The target is the mannitol-specific phosphotransferase enzyme IIA component, a bacterial protein that relays a phosphoryl group during sugar uptake. Its site combines a loop rich in nonpolar side chains with neighbouring helices and scattered charges.

Target sequence: MKLTNETVLLNQSVATKEEAIRLAGELLVKAGFVSPEYVDAMLEREKLVSTYMGNFLAIPHGTDEAKKHILNSGISLVQVPAGVEFGNGDKPAKVIIGIAGKGDDHLEVLSTVAIAFSEIEVAEQIINASNVDEINAVLEGVEL

Starting nanobody, numbered sequentially along the chain: EVQLVESGGGLVQAGGSLRLSCVASGITLSNHAMAWYRQPPGNERDWVATIFRGYTVYADSVKGRFTVSRDNAKNTLYLQMNSLEPEDTATYYCWDFNKDIWGQGTLVTVSS

Here is the predicted structure of the unmutated complex.
Amino acid sequence: MKLTNETVLLNQSVATKEEAIRLAGELLVKAGFVSPEYVDAMLEREKLVSTYMGNFLAIPHGTDEAKKHILNSGISLVQVPAGVEFGNGDKPAKVIIGIAGKGDDHLEVLSTVAIAFSEIEVAEQIINASNVDEINAVLEGVEL
Amino acid sequence: EVQLVESGGGLVQAGGSLRLSCVASGITLSNHAMAWYRQPPGNERDWVATIFRGYTVYADSVKGRFTVSRDNAKNTLYLQMNSLEPEDTATYYCWDFNKDIWGQGTLVTVSS
Repeated sequence: MKLTNETVLLNQSVATKEEAIRLAGELLVKAGFVSPEYVDAMLEREKLVSTYMGNFLAIPHGTDEAKKHILNSGISLVQVPAGVEFGNGDKPAKVIIGIAGKGDDHLEVLSTVAIAFSEIEVAEQIINASNVDEINAVLEGVEL
Repeated sequence: EVQLVESGGGLVQAGGSLRLSCVASGITLSNHAMAWYRQPPGNERDWVATIFRGYTVYADSVKGRFTVSRDNAKNTLYLQMNSLEPEDTATYYCWDFNKDIWGQGTLVTVSS
């Protein structure tokens, strides 16, 4: 799905990964993609093993059981230029992408994001983006 | 049932090499995002590397020394570790992002 001004928070500062995950989840709730219970599931999912994927990216999403709380597939994005710790011993997260995927919808989103963030220069384009259109242009440019 | 089993750990001298394996059953690894993590003694788990299809990302502490790869015919994920240092001593785990499962871990000890 495409990001909108309602699903993106630019230039945020957060103290903890839990704060970042809640922001990403609340965007999904406001957009009508998930019920509020999904946000708690995103936090529970992170406790099992971090959703940090390297190159400043975290992809919080709910547990498999929480898919019942997904109303429609969608994503959110929280941009944190100063970073927030997600992964021990490596770079902080600077882009937090909340994911709600019904059925197998999350597979395409995960593919796009993993490919985009496999290149640090591409990751930096998203980290430094000034608006939603710039972020969408980077993600739309990814070859699957 | 989905299962991941790590192997290949052991004792090695600094500067040496090891190859870890993670054998999967109940899933096809080729279309899953997979990662290696490690837990040094008395510490929290650290991210090591992620692989999705042909795309890889490495922690700065291992870049240039470790290589993650996949053998689709054997449904196996590998971690080739070269130029090992005592700081690499840890239990190494493979993790499937799509299924949210860990293997049991394999211990690597690097002696000085």

All structures and binding effects described here are predicted by computation rather than measured.

Initially, the binder's framework residues Tyr37, Trp47 and Trp102 cover the target loop from Val49 to Gly54. In CDR2, Phe52, Tyr55 and Val57 lie along the target helix from Ser111 to Ser118. In CDR3, Phe97 meets target Met53, and Asp100 forms a salt bridge with target Arg45.

In round 1, the edits V57L, F97L and D100N are predicted to make the nanobody bind far less strongly. The variant cannot be placed reliably, so its contacts are unknown. Asparagine lacks the charge that pairs with target Arg45, a possible cause, and the starting design remains the best so far.

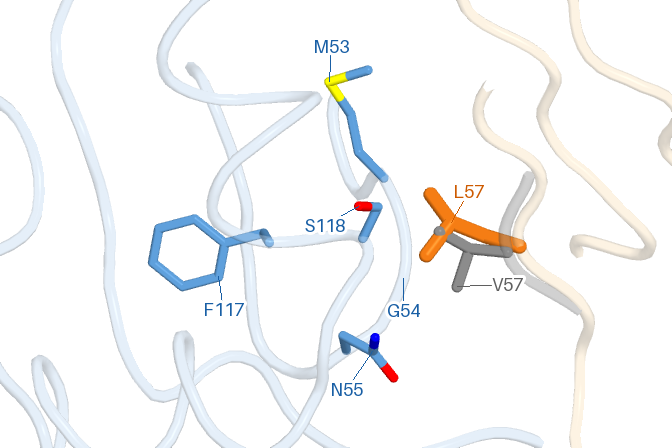
V57L near target Gly54, Asn55 and Ser118, with the variant laid onto the earlier pose (old side chain gray, new orange, target blue). In every panel, a dashed line is a polar contact in that particular model; the text goes by what most predictions agree on, which may be fewer bonds.

With F97L, N98M and K99Y in round 2, predicted binding comes out stronger than for the starting design. Binder Leu97 keeps the contact with target Met53, and Tyr99 finds no steady partner. Where binder Asn98 only grazed the target, Met98 rests against its Leu107 and Leu110, plausibly a better match for these nonpolar side chains. All three edits are carried forward.

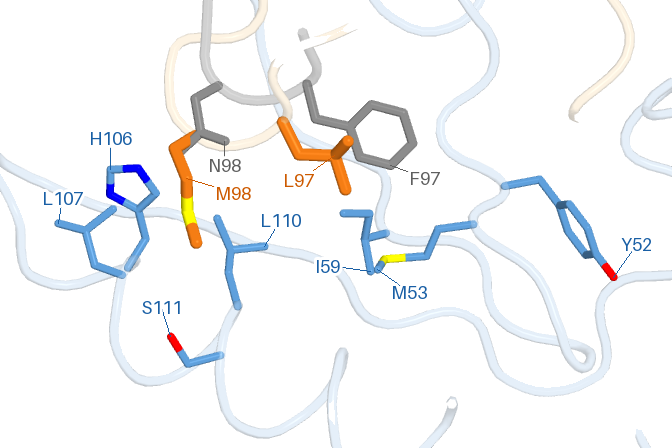
N98M and F97L with target Met53, Leu107 and Leu110.

If the binder takes on F52Y, Y55H and T56E in round 3, its predicted engagement is impaired. In CDR2, Tyr52 and His55 add hydrogen bonds to target Ser111 and Ser118, respectively, while Glu56 stays peripheral. However, contact with target Ala114 fades, as does a backbone hydrogen bond between binder Trp47 and target Asn88. The new bonds may not repay these losses, and the edits are dropped.

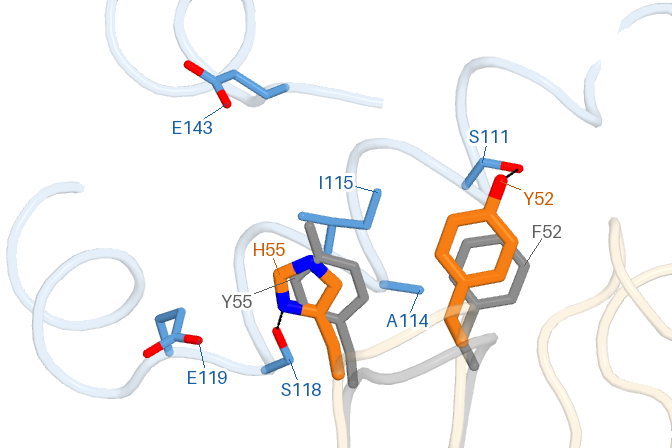
F52Y and Y55H with target Ser111, Ile115 and Ser118.

In round 4, L29I, F52A and T56P may render the binder more potent than the best design so far. Binder Ala52 still touches target Ala114 and Ile115 but gives up Ser111, and binder Arg53 now reaches Ile115. Removing the ring perhaps lets CDR2 settle differently against the helix. Binder Ile29 and Pro56 make little or no contact, though proline could stiffen the loop. All three edits are kept.

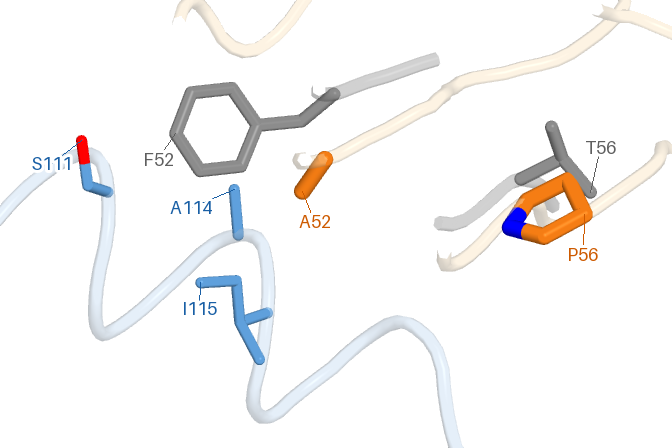
F52A and T56P with target Ser111, Ala114 and Ile115.

For Y55T and P56D in round 5, the bottom line is much poorer predicted binding. Both positions were only lightly engaged, yet the pose shifts, and binder Trp47 and Asp60 lose contacts with target Asp90. The edits may act through the shape of CDR2, and neither is retained.

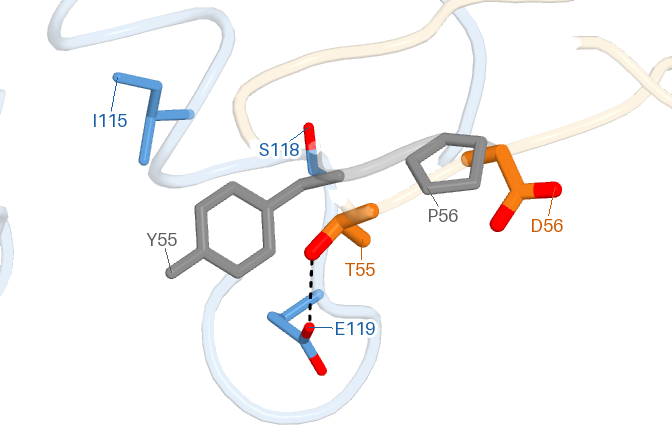
Y55T and P56D with target Ile115, Ser118 and Glu119.

Between the best design so far and the round 6 variant, A33G, Y55I and D100R, the better predicted binder is the former, by far. No dependable pose emerges. Binder Asp100 had paired with target Arg45 and hydrogen-bonded to His61, and an arginine here could be repelled by Arg45.

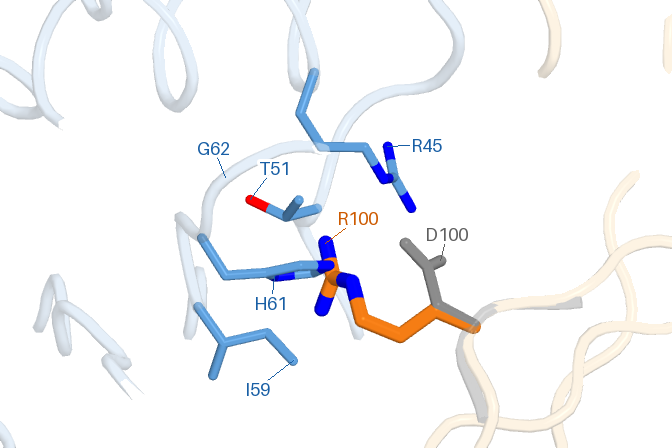
D100R near target Arg45 and His61, with the variant laid onto the earlier pose.

Edited by N31E and D100S in round 7, the nanobody is expected to bind far less strongly. Binder Glu31 only skims the target. Short, neutral Ser100 loses both the salt bridge to target Arg45 and the hydrogen bond to His61, a likely cost. Binder Arg53 also lets go of target Leu144, and the edits are discarded.

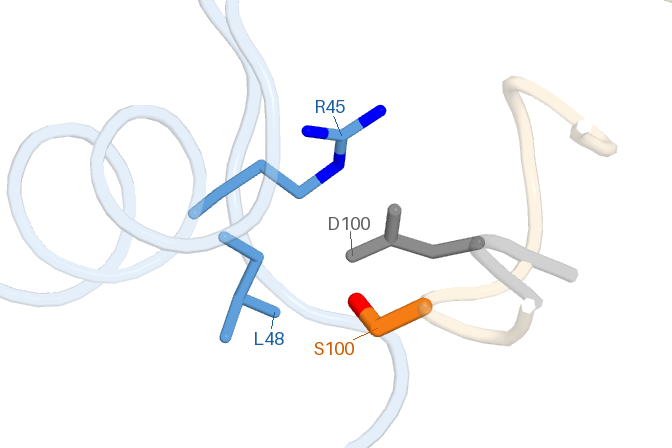
D100S with target Arg45 and Leu48, with the old binder laid onto the new pose.

With R53K and L97F in round 8, computed binding comes out weaker than for the best design so far. Binder Lys53 reproduces arginine's contacts with target Ile115, Glu143 and Leu144. Binder Phe97 keeps target Met53 and Ile59 and adds Leu110. These contacts do not explain the decline, and neither edit is kept.

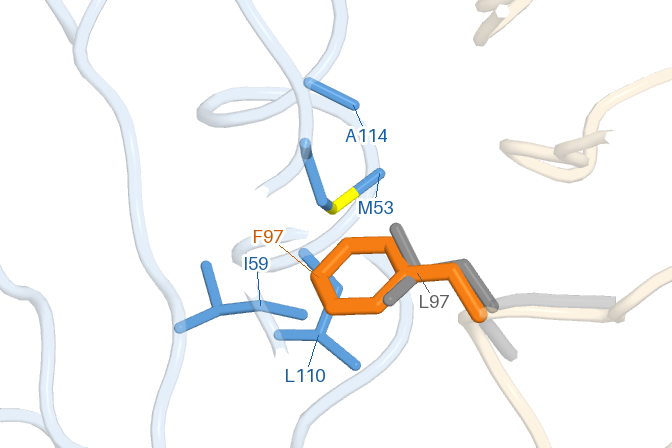
L97F with target Met53, Ile59 and Leu110.

If the binder takes on Y55F and V57R in round 9, its engagement will likely be severely impaired. Binder Phe55 remains marginal, and Arg57 touches target Asn55 and Ser118 as valine did. Nearby, binder Thr50 loses its hydrogen bond to the backbone of target Met53, and binder Trp47 leaves target Asp90. The long arginine may displace its neighbours, and the variant is set aside.

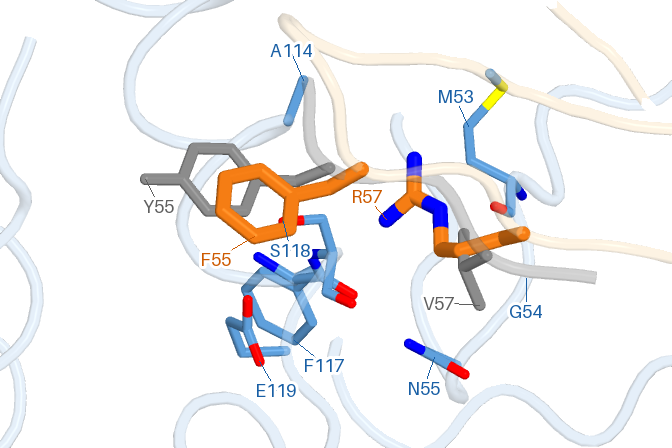
V57R and Y55F with target Met53, Asn55 and Ser118.

In round 10, T50K, Y55F and D100E may render the binder far less potent than the best design so far. Its placement is too uncertain to read contacts. Glutamate preserves the charge at binder position 100 but lengthens the side chain, while lysine replaces the small threonine that bonded to the backbone of target Met53. Either could disturb the fit.

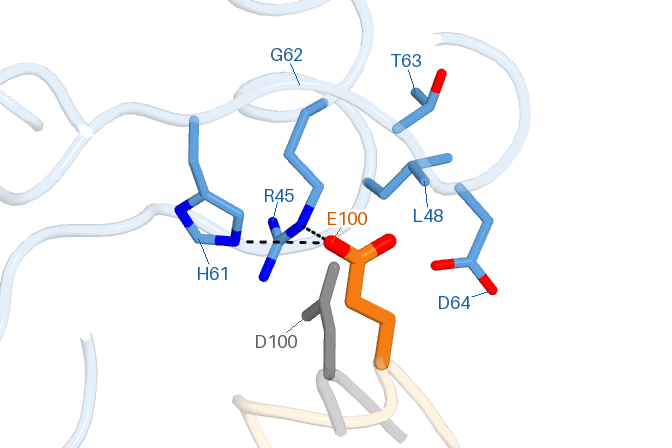
D100E with target Arg45, His61 and Asp64.

For A33G, R53E and V57S in round 11, the prediction is much poorer binding. No trustworthy complex is obtained. Binder Arg53 had hydrogen-bonded to the backbone of target Glu143 and Leu144, and glutamate could be repelled by this acidic chain end. The other edits remove nonpolar surface, and none is adopted.

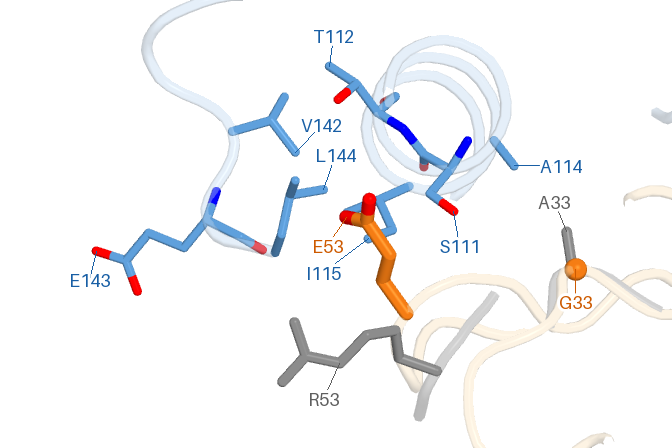
R53E and A33G near target Ala114, Glu143 and Leu144, with the variant laid onto the earlier pose.

Between the best design so far and the round 12 variant, H32R and A33L, the better predicted binder is the variant. In CDR1, Arg32 makes no steady contact, like the histidine before it. Binder Ala33 only brushed target Ala114, whereas Leu33 reaches Met53. The pose shifts: binder Ala52 and Arg53 ease off the helix, while Trp95 gains target Leu48 and Val49, and Val57 gains Gly54. Better nonpolar coverage of the target loop may explain the gain, and both edits are carried forward.

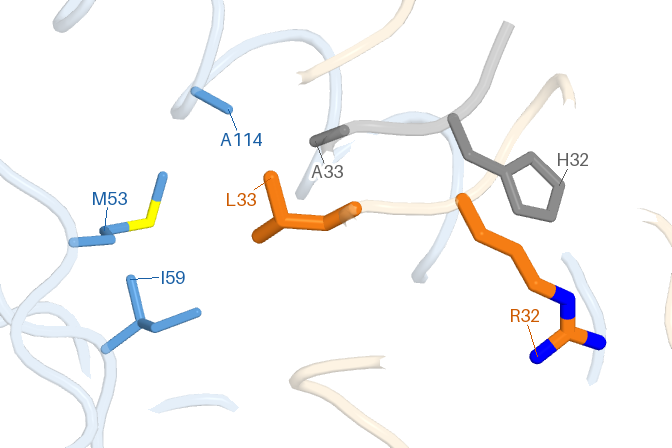
A33L and H32R with target Met53, Ile59 and Ala114.

Edited by Y55F, V57L and Y99R in round 13, the nanobody is predicted to bind less strongly. Binder Phe55 keeps target Ile115, but Leu57 trades Gly54 for Ala114, and binder Thr50 loses its hydrogen bond to Met53. Binder Arg99 forms a salt bridge with target Asp64 but brings positive charge close to Lys67, against which tyrosine had rested. The bridge apparently does not offset these changes, and the edits are dropped.

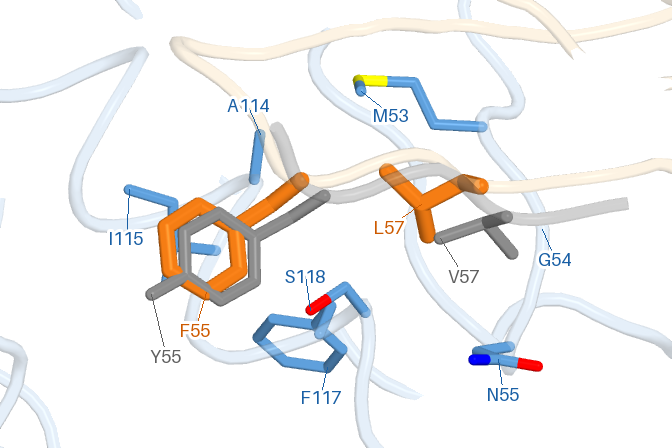
V57L and Y55F with target Gly54, Ala114 and Ile115.

With T50M, V57Y and Y99D in round 14, modelled binding comes out far weaker than for the best design so far. Binder Met50 cannot make threonine's hydrogen bond to target Met53, although Tyr57 supplies one. Binder Asp99 pairs with target Lys67 but sits near the like-charged Asp64. Binder Leu33 and Trp47 lose contact with target Met53 and Tyr52, respectively, suggesting that the larger side chains crowd this loop. None is kept.

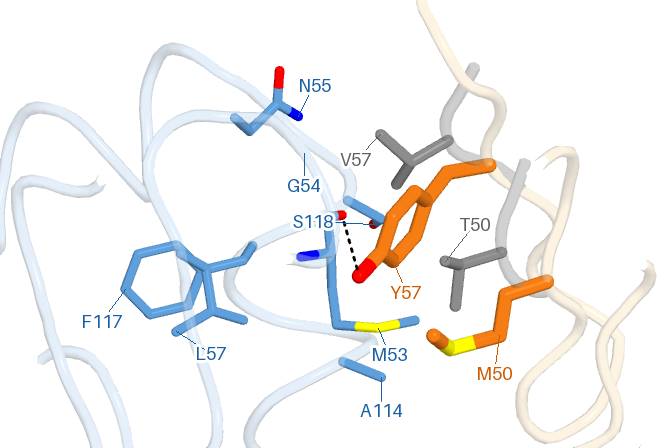
V57Y and T50M with target Met53, Gly54 and Ser118.

If the binder takes on A52G, L97I and Y99R in round 15, its predicted engagement is greatly impaired. Binder Gly52 loses alanine's light touch on the helix. Binder Ile97 meets target Ile59 and keeps leucine's backbone hydrogen bond to His61, but not the one to Arg45. Binder Arg99 leaves target Lys67 for a salt bridge with Asp104. CDR3 may be seated less well, and the edits are discarded.

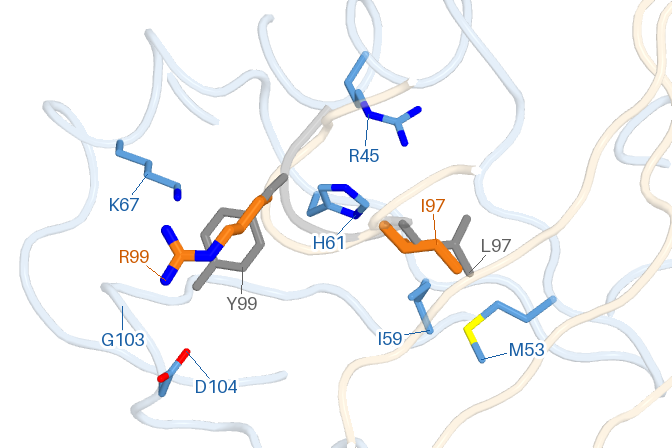
L97I and Y99R with target Arg45, His61, Lys67 and Asp104.

In round 16, T50V, Y55S and D100Q may render the binder far less potent than the best design so far. The variant has no well-defined pose. The edits remove the hydroxyl that bonded to target Met53, the ring against Ile115 and the charge paired with Arg45, and any of these could matter.

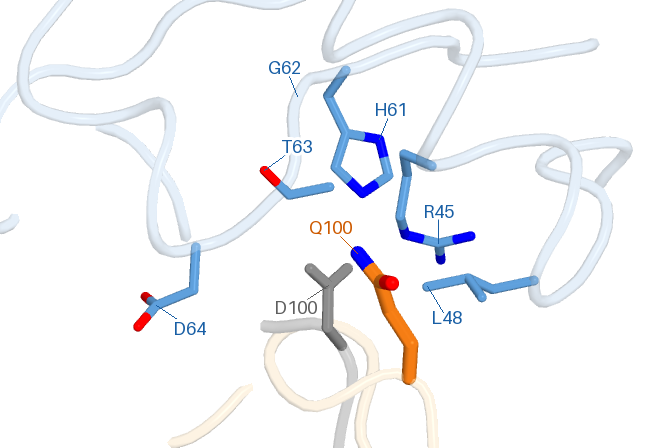
D100Q with target Arg45, Thr63 and Asp64.

For L33F, R53S and D100L in round 17, the prediction is much poorer binding. Binder Phe33 extends beyond target Met53 to Ile59, Leu110 and Ala114, and Ser53 touches Ile115. Binder Leu100 still lies against target Arg45 but forfeits the salt bridge and the hydrogen bond to the backbone of Asp64. Binder Leu97 also loses its bond to target His61. Added nonpolar contact seemingly cannot replace these polar links.

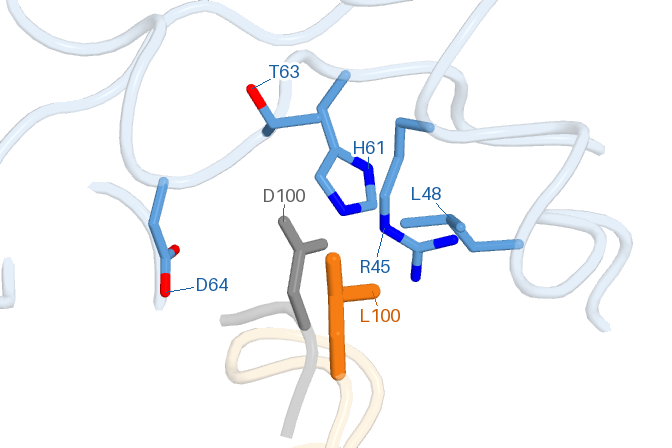
D100L with target Arg45, Leu48 and Asp64.

The best design overall comes from round 12 and carries L29I, H32R, A33L, F52A, T56P, F97L, N98M and K99Y. It is predicted to bind far better than the start, with a confidently modelled interface.

Final sequence: EVQLVESGGGLVQAGGSLRLSCVASGITISNRLMAWYRQPPGNERDWVATIARGYPVYADSVKGRFTVSRDNAKNTLYLQMNSLEPEDTATYYCWDLMYDIWGQGTLVTVSS

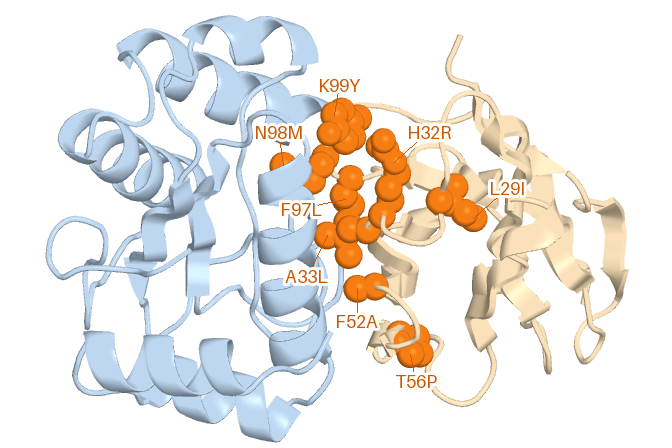
The final complex, with the target pale blue, the binder pale orange and side chains that differ from the start as orange spheres.

The predictions favor nonpolar coverage of the target from Leu48 to Gly54, supplied by binder Leu33, Tyr37, Trp47, Val57, Trp95 and Trp102. They also favor a flexible nonpolar side chain, binder Met98, near target Leu110, and binder Leu97, whose backbone bonds to target Arg45 and His61. The favored polar anchors are a short acid, binder Asp100, at target Arg45 and a small hydroxyl side chain, binder Thr50, at the backbone of target Met53. Binder Asp60 adds a salt bridge to target Lys91. Along the target helix, the preferred binder combines a small Ala52 with Tyr55 against Ile115.

Every variant replacing binder Thr50, Arg53, Tyr55, Val57 or Asp100 is predicted to bind more weakly, although edits always come in groups and none is isolated. The predictions argue against extra bulk at binder positions 50 and 57, and against trading existing contacts for a salt bridge at position 99, where the target presents both charges.